Designing a nanobody against ribosome-binding factor A

The target is ribosome-binding factor A from Hydrogenothermaceae: MREKSHRMEKVNSMLKKELSEIISEEIALSKDNFITVSFVDTTADLSEAQVFISALKDEEEILEVLNKQSGHIRYVLGKRIRIKKTPKLLFKKDIFELNISL

The starting nanobody, numbered sequentially along its chain, is: QVQLVESGGGSVQAGGSLRLSCAASGSISRFYVMAWFRQAPGKGREGVAVIANKTYYADAVKGRFTISQDNAKNTLYLQMNSLKPEDTAMYYCAAAATILLVSQTFDPDEYDYWGQGTQVTVSS

Every structure and every effect on binding described here comes from computation rather than experiment.

What happens if the nanobody's CDR2 gets a slightly longer amide, through the substitution Asn53 to Gln? The asparagine lies against the target's Leu29 and hydrogen bonds to its backbone. Computed binding stays about the same, so the starting nanobody remains the working design. Gln53 keeps the packing and the backbone-to-backbone bond with Leu29, rests against the target's Lys31, and moves its side-chain bonding to the backbones of the target's Ser30 and Asn33. This looks like an even exchange of contacts.

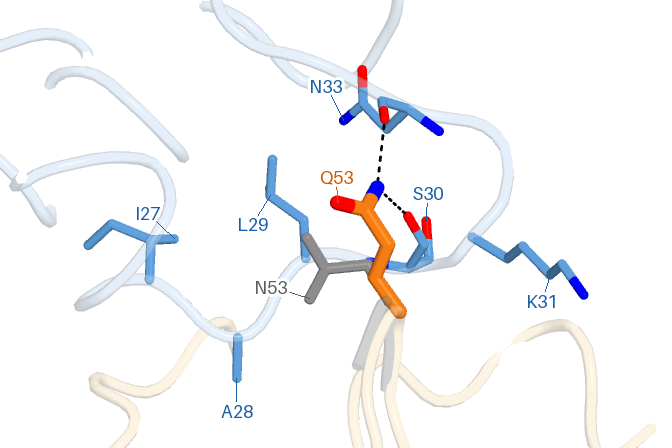
Binder Asn53 to Gln, with the old side chain gray, the new one orange, and target residues including Leu29, Ser30, Lys31 and Asn33 blue. The close-ups each come from a single predicted structure, whose polar contacts are dashed; a bond that most other predictions lack is treated as absent in the text.

In CDR3, Leu100 makes a backbone-to-backbone hydrogen bond with the target's Ala28. How does Leu100 to Ser fare? There is no appreciable change in computed binding, and leucine stays. Serine makes the same bond, although the neighboring binder residue Ile99 stops packing against the target's Glu61. Position 100 seems to contribute mainly through its backbone, which a small polar residue can offer just as well as a large hydrophobic one.

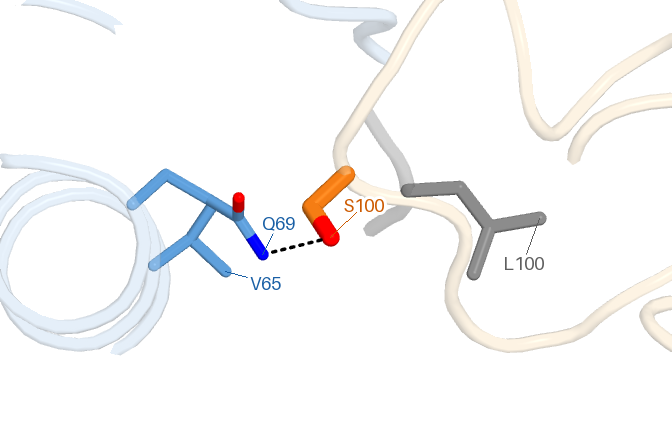
Binder Leu100 to Ser, shown with target Val65 and Gln69.

And Leu101 to Gly, one residue along, where the leucine rests against Gln69 in a target helix? Computed binding goes down, and the substitution is dropped. The variant has no reliably predicted position on the target, so its contacts cannot be read. Removing the side chain probably costs packing, and glycine may also loosen the loop.

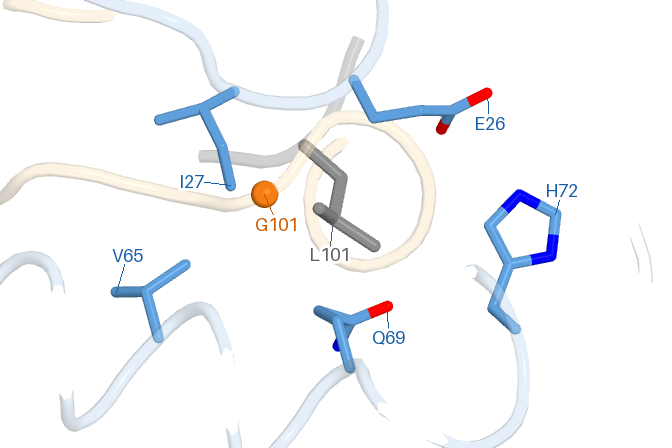
Binder Leu101 to Gly, near target Glu26, Ile27, Val65, Gln69 and His72.

Thr105 in CDR3 only grazes the target's Ala28. What does an aromatic ring do here, with Thr105 to Tyr? It takes computed binding down, so threonine is retained. The modelled complex becomes uncertain, and one possible reason is that the ring needs more room than this spot offers.

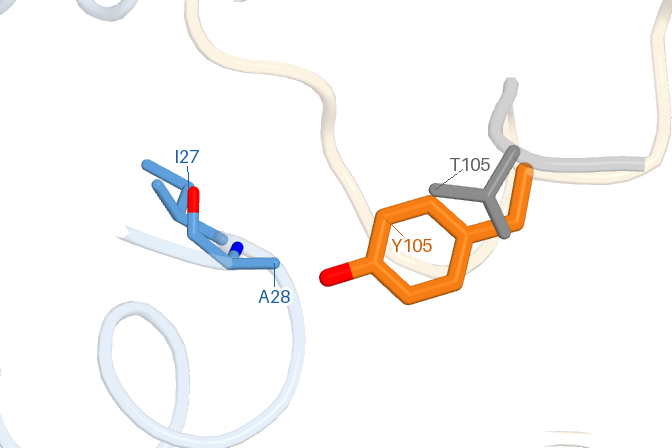
Binder Thr105 to Tyr, beside target Ile27 and Ala28.

What about Thr98 to Glu, which puts a negative charge at a CDR3 position with no consistent target contact? Computed binding is essentially level, and the working design is unchanged. The glutamate finds no regular partner either, which probably explains the indifference.

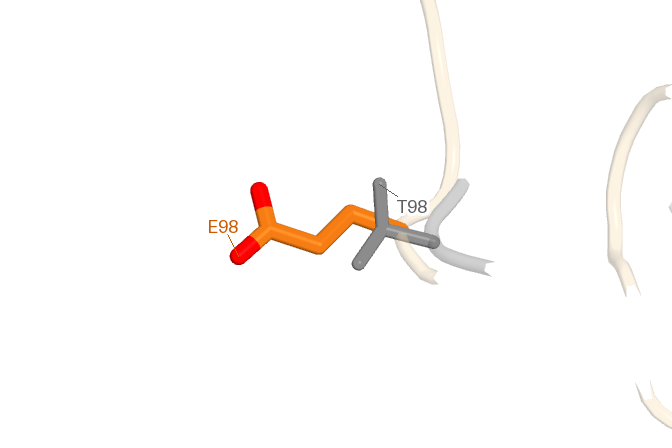
Binder Thr98 to Glu, with no target residue close enough to draw.

Back at the CDR3 leucine that lies against the target's Gln69, what comes of Leu101 to His? Computed binding falls, and the working design keeps its leucine. With histidine the nanobody cannot be placed on the target with any certainty. Histidine has substantial bulk, but it is flat and polar, so this trial and the glycine one together suggest that the site prefers leucine's branched, hydrophobic shape.

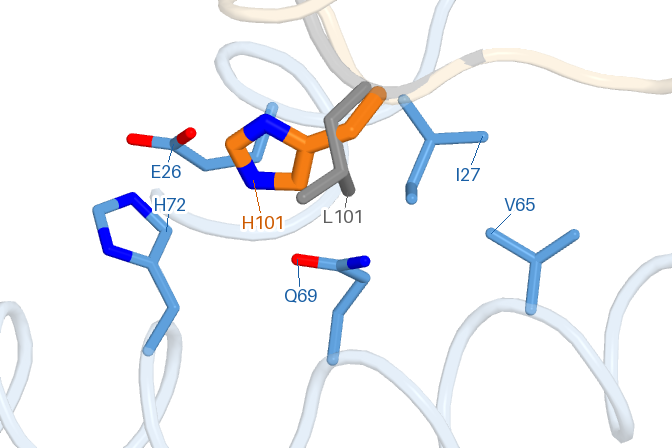
Binder Leu101 to His, shown with target Glu26, Ile27, Val65, Gln69 and His72.

Gln104, also in CDR3, has no lasting contact with the target. What follows from Gln104 to Glu? Computed binding goes up, and Glu104 enters the working design. The new residue still makes no consistent contact, so the contacts do not explain the gain. Since the two side chains are alike in shape and differ in charge, a longer-range electrostatic effect, on the target or within the binder's own loop, is possible.

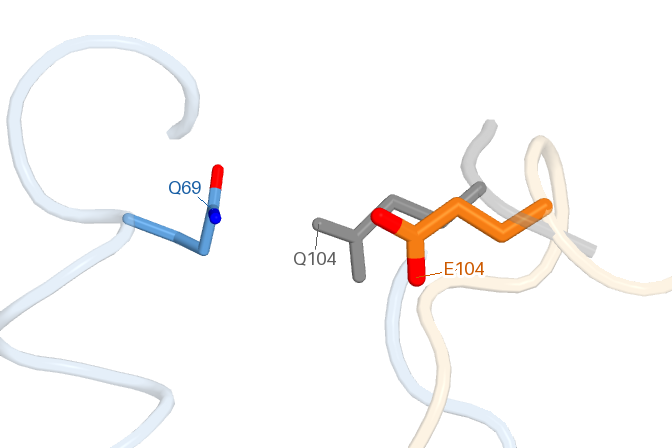
Binder Gln104 to Glu, shown with target Gln69.

Over in CDR1, Val33 just brushes the target's Ala28. What is the effect of Val33 to Met, which keeps the side chain hydrophobic and makes it longer? Computed binding goes down sharply, and valine stays. No dependable model of the complex emerges, so the cause has to be inferred. Valine is compact and branches close to the backbone, whereas methionine reaches farther and may crowd either the target loop or the nanobody's own neighboring residues. A light contact need not mean that there is space to fill.

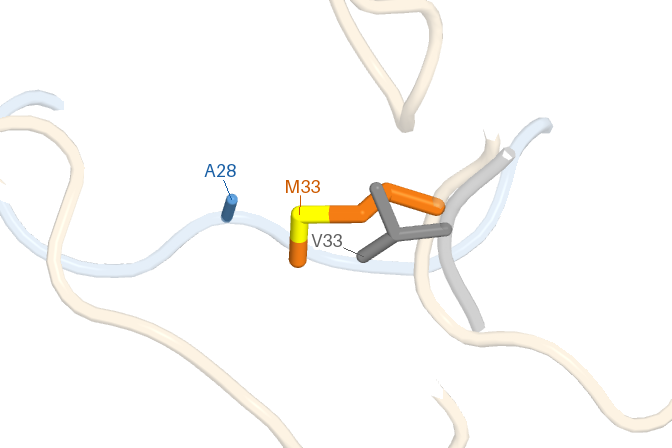
Binder Val33 to Met, next to target Ala28.

Ala52 in CDR2 sits against that same target residue, Ala28. What if its methyl group is removed, by Ala52 to Gly? Computed binding goes up by a large margin, and Gly52 joins Glu104 in the working design. The glycine itself only skims the target's Leu29, Ser30 and Lys31, but the binder's Val33 now packs against Ala28. A plausible reading is that losing the methyl lets the target loop settle more snugly against the nanobody, perhaps helped by glycine's freer backbone. The benefit of a substitution can thus show up in a neighbor's contacts.

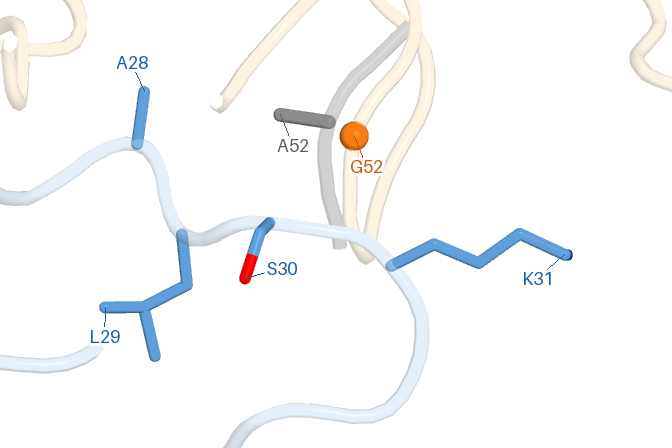
Binder Ala52 to Gly, alongside target Ala28, Leu29, Ser30 and Lys31.

In this working design, Val102 of CDR3 nestles against the target's Glu25, Glu26, Ile27 and Ala28, where a helix gives way to a loop, and its backbone hydrogen bonds to that of Glu26. How does Val102 to Ala turn out? The substitution brings computed binding down and is not kept. Alanine preserves the bond and the packing with Glu26 but loses the rest of that stretch. Elsewhere, the binder's Tyr32 gains a backbone bond with the target's Ser30, and the binder's Tyr56 meets Ala28. These additions apparently do not make up for the surface that valine's branched side chain covers.

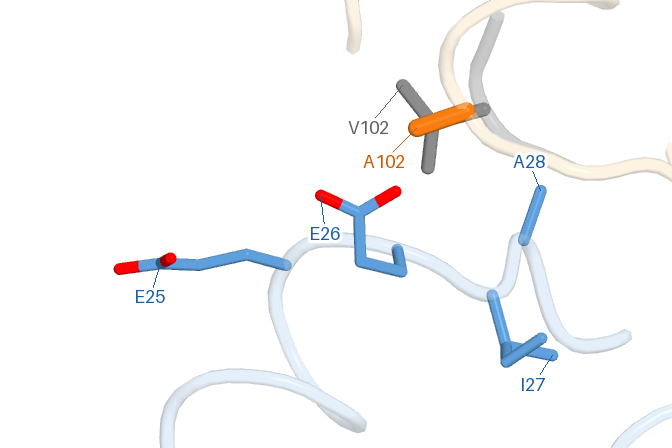
Binder Val102 to Ala, with target Glu25, Glu26, Ile27 and Ala28.

What does Leu101 to Thr do, placing a shorter, branched side chain where the binder's leucine meets the target's Gln69? Computed binding goes down, so leucine remains. Threonine still lies against Gln69, and the backbone bond between the binder's Tyr32 and the target's Ser30 appears in this variant too. Simply reaching Gln69 seems not to be enough. Threonine offers less hydrophobic surface and brings a hydroxyl group, which probably suits this site less well.

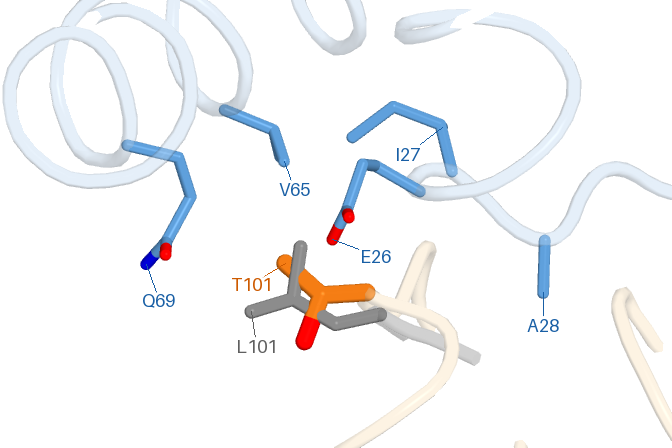
Binder Leu101 to Thr, among target Glu26, Ile27, Ala28, Val65 and Gln69.

Lys54 in CDR2 hydrogen bonds to the backbone of the target's Ser24, near the end of a helix. What happens when its charge is reversed, with Lys54 to Glu? There is a steep drop in computed binding, and lysine is retained. The variant's placement on the target is too uncertain to give contacts, but the chemistry suggests a reason. Lysine can donate a hydrogen bond to a backbone carbonyl, which a charged glutamate cannot. The substitution also brings a negative charge toward the target's Glu25 and Glu26, where repulsion is likely.

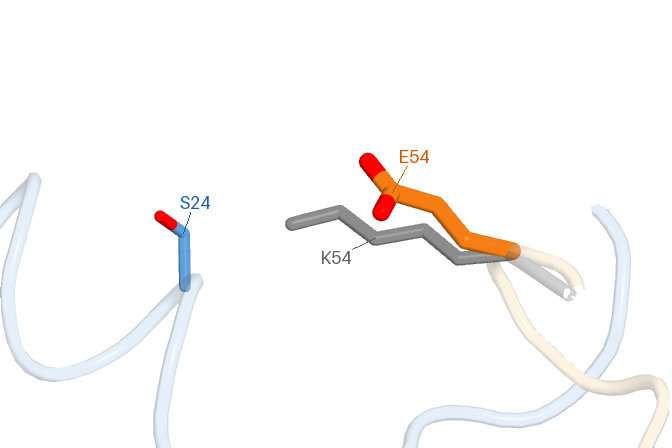
Binder Lys54 to Glu, with the variant laid onto the earlier design's pose, beside target Ser24.

Tyr32 in CDR1 leans on Asp58, in a loop of the target. What would you expect from Tyr32 to Lys, an aromatic ring exchanged for a flexible, positively charged chain? Computed binding rises, and Lys32 is carried forward with Gly52 and Glu104. The lysine still packs against Asp58 and now forms salt bridges with both it and the target's Glu61. The binder's Ile99 also gains a hydrogen bond from its backbone to Glu61. The improvement most likely comes from answering this acidic patch with a positive charge while preserving the packing.

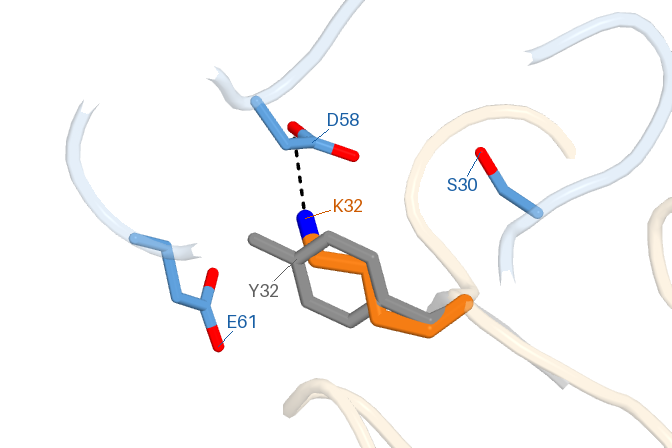
Binder Tyr32 to Lys, shown with target Ser30, Asp58 and Glu61.

The binder's Val102 still lies along the target from Glu25 to Ala28, with its backbone bonded to Glu26. How does a larger hydrophobic residue fare there, in Val102 to Phe? Computed binding goes a long way down, and the working design keeps valine. Phenylalanine holds the backbone bond but, for all its size, packs only against Glu26. The binder's Asn53 picks up a hydrogen bond to the backbone of the target's Leu29, which does not offset the loss. Since alanine and phenylalanine give up the same contacts, the site appears to call for a side chain of about valine's size and shape.

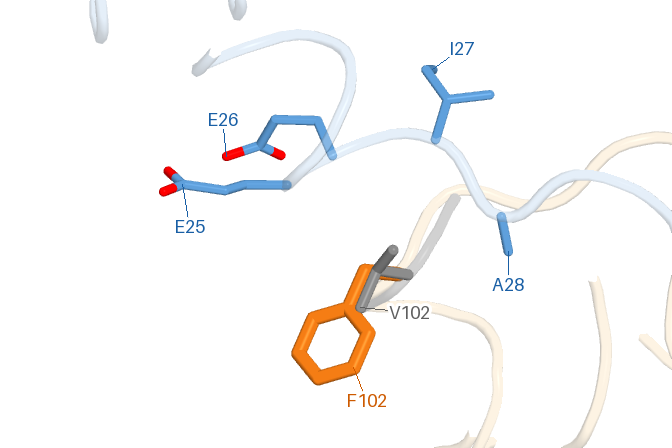
Binder Val102 to Phe, beside target Glu25, Glu26, Ile27 and Ala28.

Ala97 in CDR3 makes no regular contact with the target. What does a positive charge do here, through Ala97 to Lys? Computed binding hardly moves, and alanine stays. The lysine finds no lasting partner, despite the many acidic residues at the target site. Positive charge seems to be useful where it can reach a particular acceptor, as at binder positions 32 and 54, rather than wherever it is added.

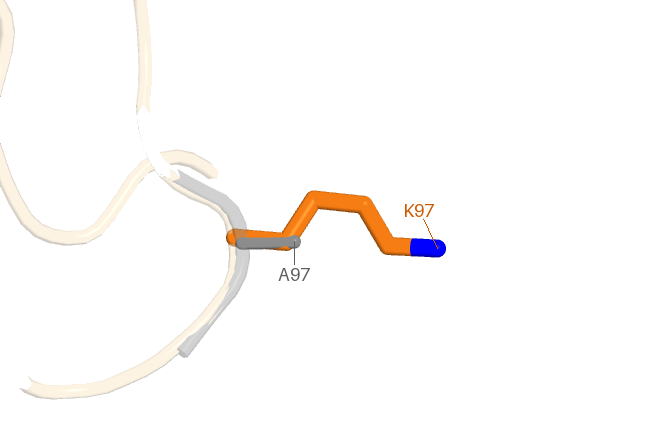
Binder Ala97 to Lys, with no target residue near enough to be shown.

In the current working design, the binder's Thr98 lightly touches the target's Glu61. What does Thr98 to Glu do in this setting? Once again computed binding is about unchanged, and threonine is kept. The glutamate has no persistent contact with the target. It may point into solvent, which would explain why an added negative charge near Glu61 carries no clear penalty.

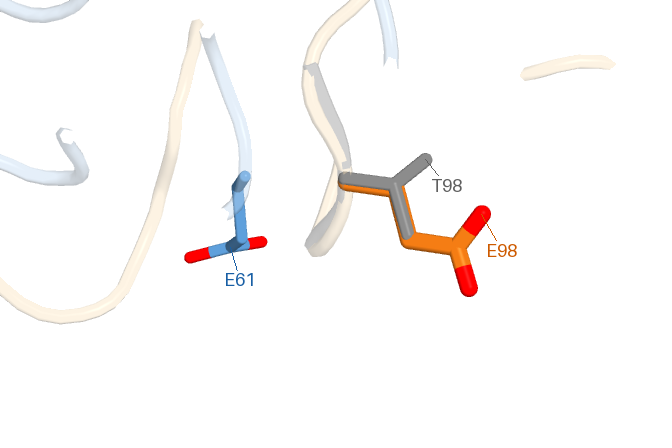
Binder Thr98 to Glu, shown with target Glu61.

And Ala96 to Ser, which adds a hydroxyl group to a CDR3 residue that has no sustained contact with the target? This trial leaves computed binding much as it is, and the substitution is not adopted. Serine does not engage the target either, and so small a change is presumably accommodated without disturbing the loop.

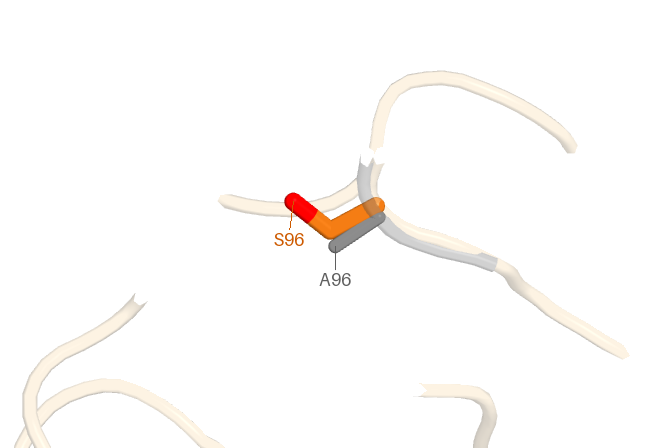
Binder Ala96 to Ser, with no target residue within drawing distance.

What is the result of Leu101 to Asp, which puts a short acidic side chain in place of the CDR3 leucine resting on the target's Gln69? Computed binding goes down heavily, so leucine stays in the working design. The prediction settles on no trustworthy arrangement of the two proteins. Like glycine, histidine and threonine, aspartate lacks leucine's hydrophobic surface. It also carries a charge that is costly to shield from water and may be repelled by the target's nearby Glu26, which could account for the size of the loss.

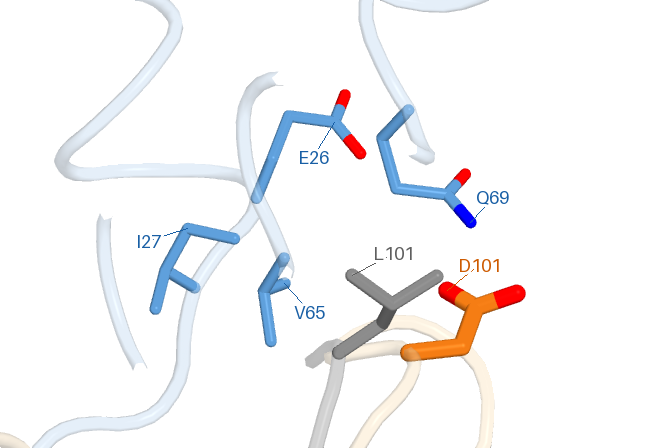
Binder Leu101 to Asp, with the variant laid onto the earlier design's pose, near target Glu26, Ile27, Val65 and Gln69.

The best design overall carries Tyr32 to Lys, Ala52 to Gly and Gln104 to Glu. Its computed binding is far above that of the starting nanobody, and its interface is predicted with confidence. Its sequence is: QVQLVESGGGSVQAGGSLRLSCAASGSISRFKVMAWFRQAPGKGREGVAVIGNKTYYADAVKGRFTISQDNAKNTLYLQMNSLKPEDTAMYYCAAAATILLVSETFDPDEYDYWGQGTQVTVSS

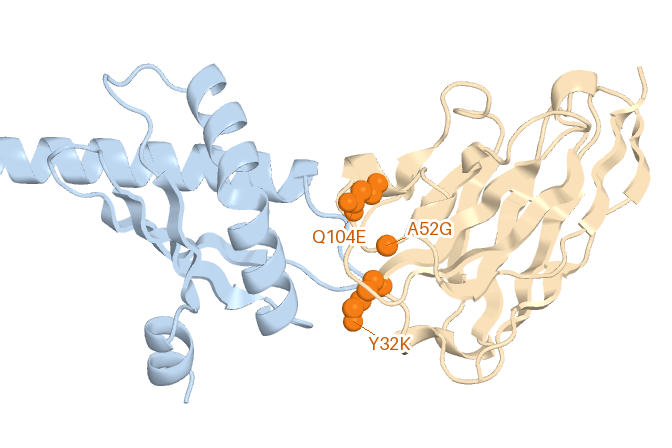
The whole final complex, with the target pale blue, the binder pale orange, and the side chains that differ from the start as orange spheres.

What, then, does this target want from a binder? The predictions favor one that follows the target's stretch from Ser24 to Asn33 closely, pairing backbone with backbone. In the best design, the binder's Val102 bonds in this way to the target's Glu26, Leu100 to Ala28, and Asn53 to Leu29 and Ser30. Some of these positions allow latitude in the side chain, since serine at 100 and glutamine at 53 each make little difference to the starting nanobody. Around the target's Ala28 the preference is for compact binder residues: glycine at 52, valine at 33 and threonine at 105.

The predictions also favor well-fitted hydrophobic side chains in CDR3. Ile99, which is never varied in these trials, lies against the target's Glu61, Ile62 and Val65. Leu101 meets Gln69 on the same target helix and does better than every replacement tried, and Val102 does better than both a smaller and a larger residue. Positive charge is favored where it has a partner, with the binder's Lys32 bridging the target's Asp58 and Glu61 and its Lys54 reaching the backbone of Ser24. Glutamate is preferred to glutamine at binder position 104, though no contact accounts for it.

The changes to avoid, on these predictions, are added bulk at binder positions 33, 102 and 105, shrinking Val102, a small, polar or acidic residue at 101, and a negative charge at 54. The substitutions tried at 96, 97 and 98, which have little or no contact with the target, offer no clear computed gain.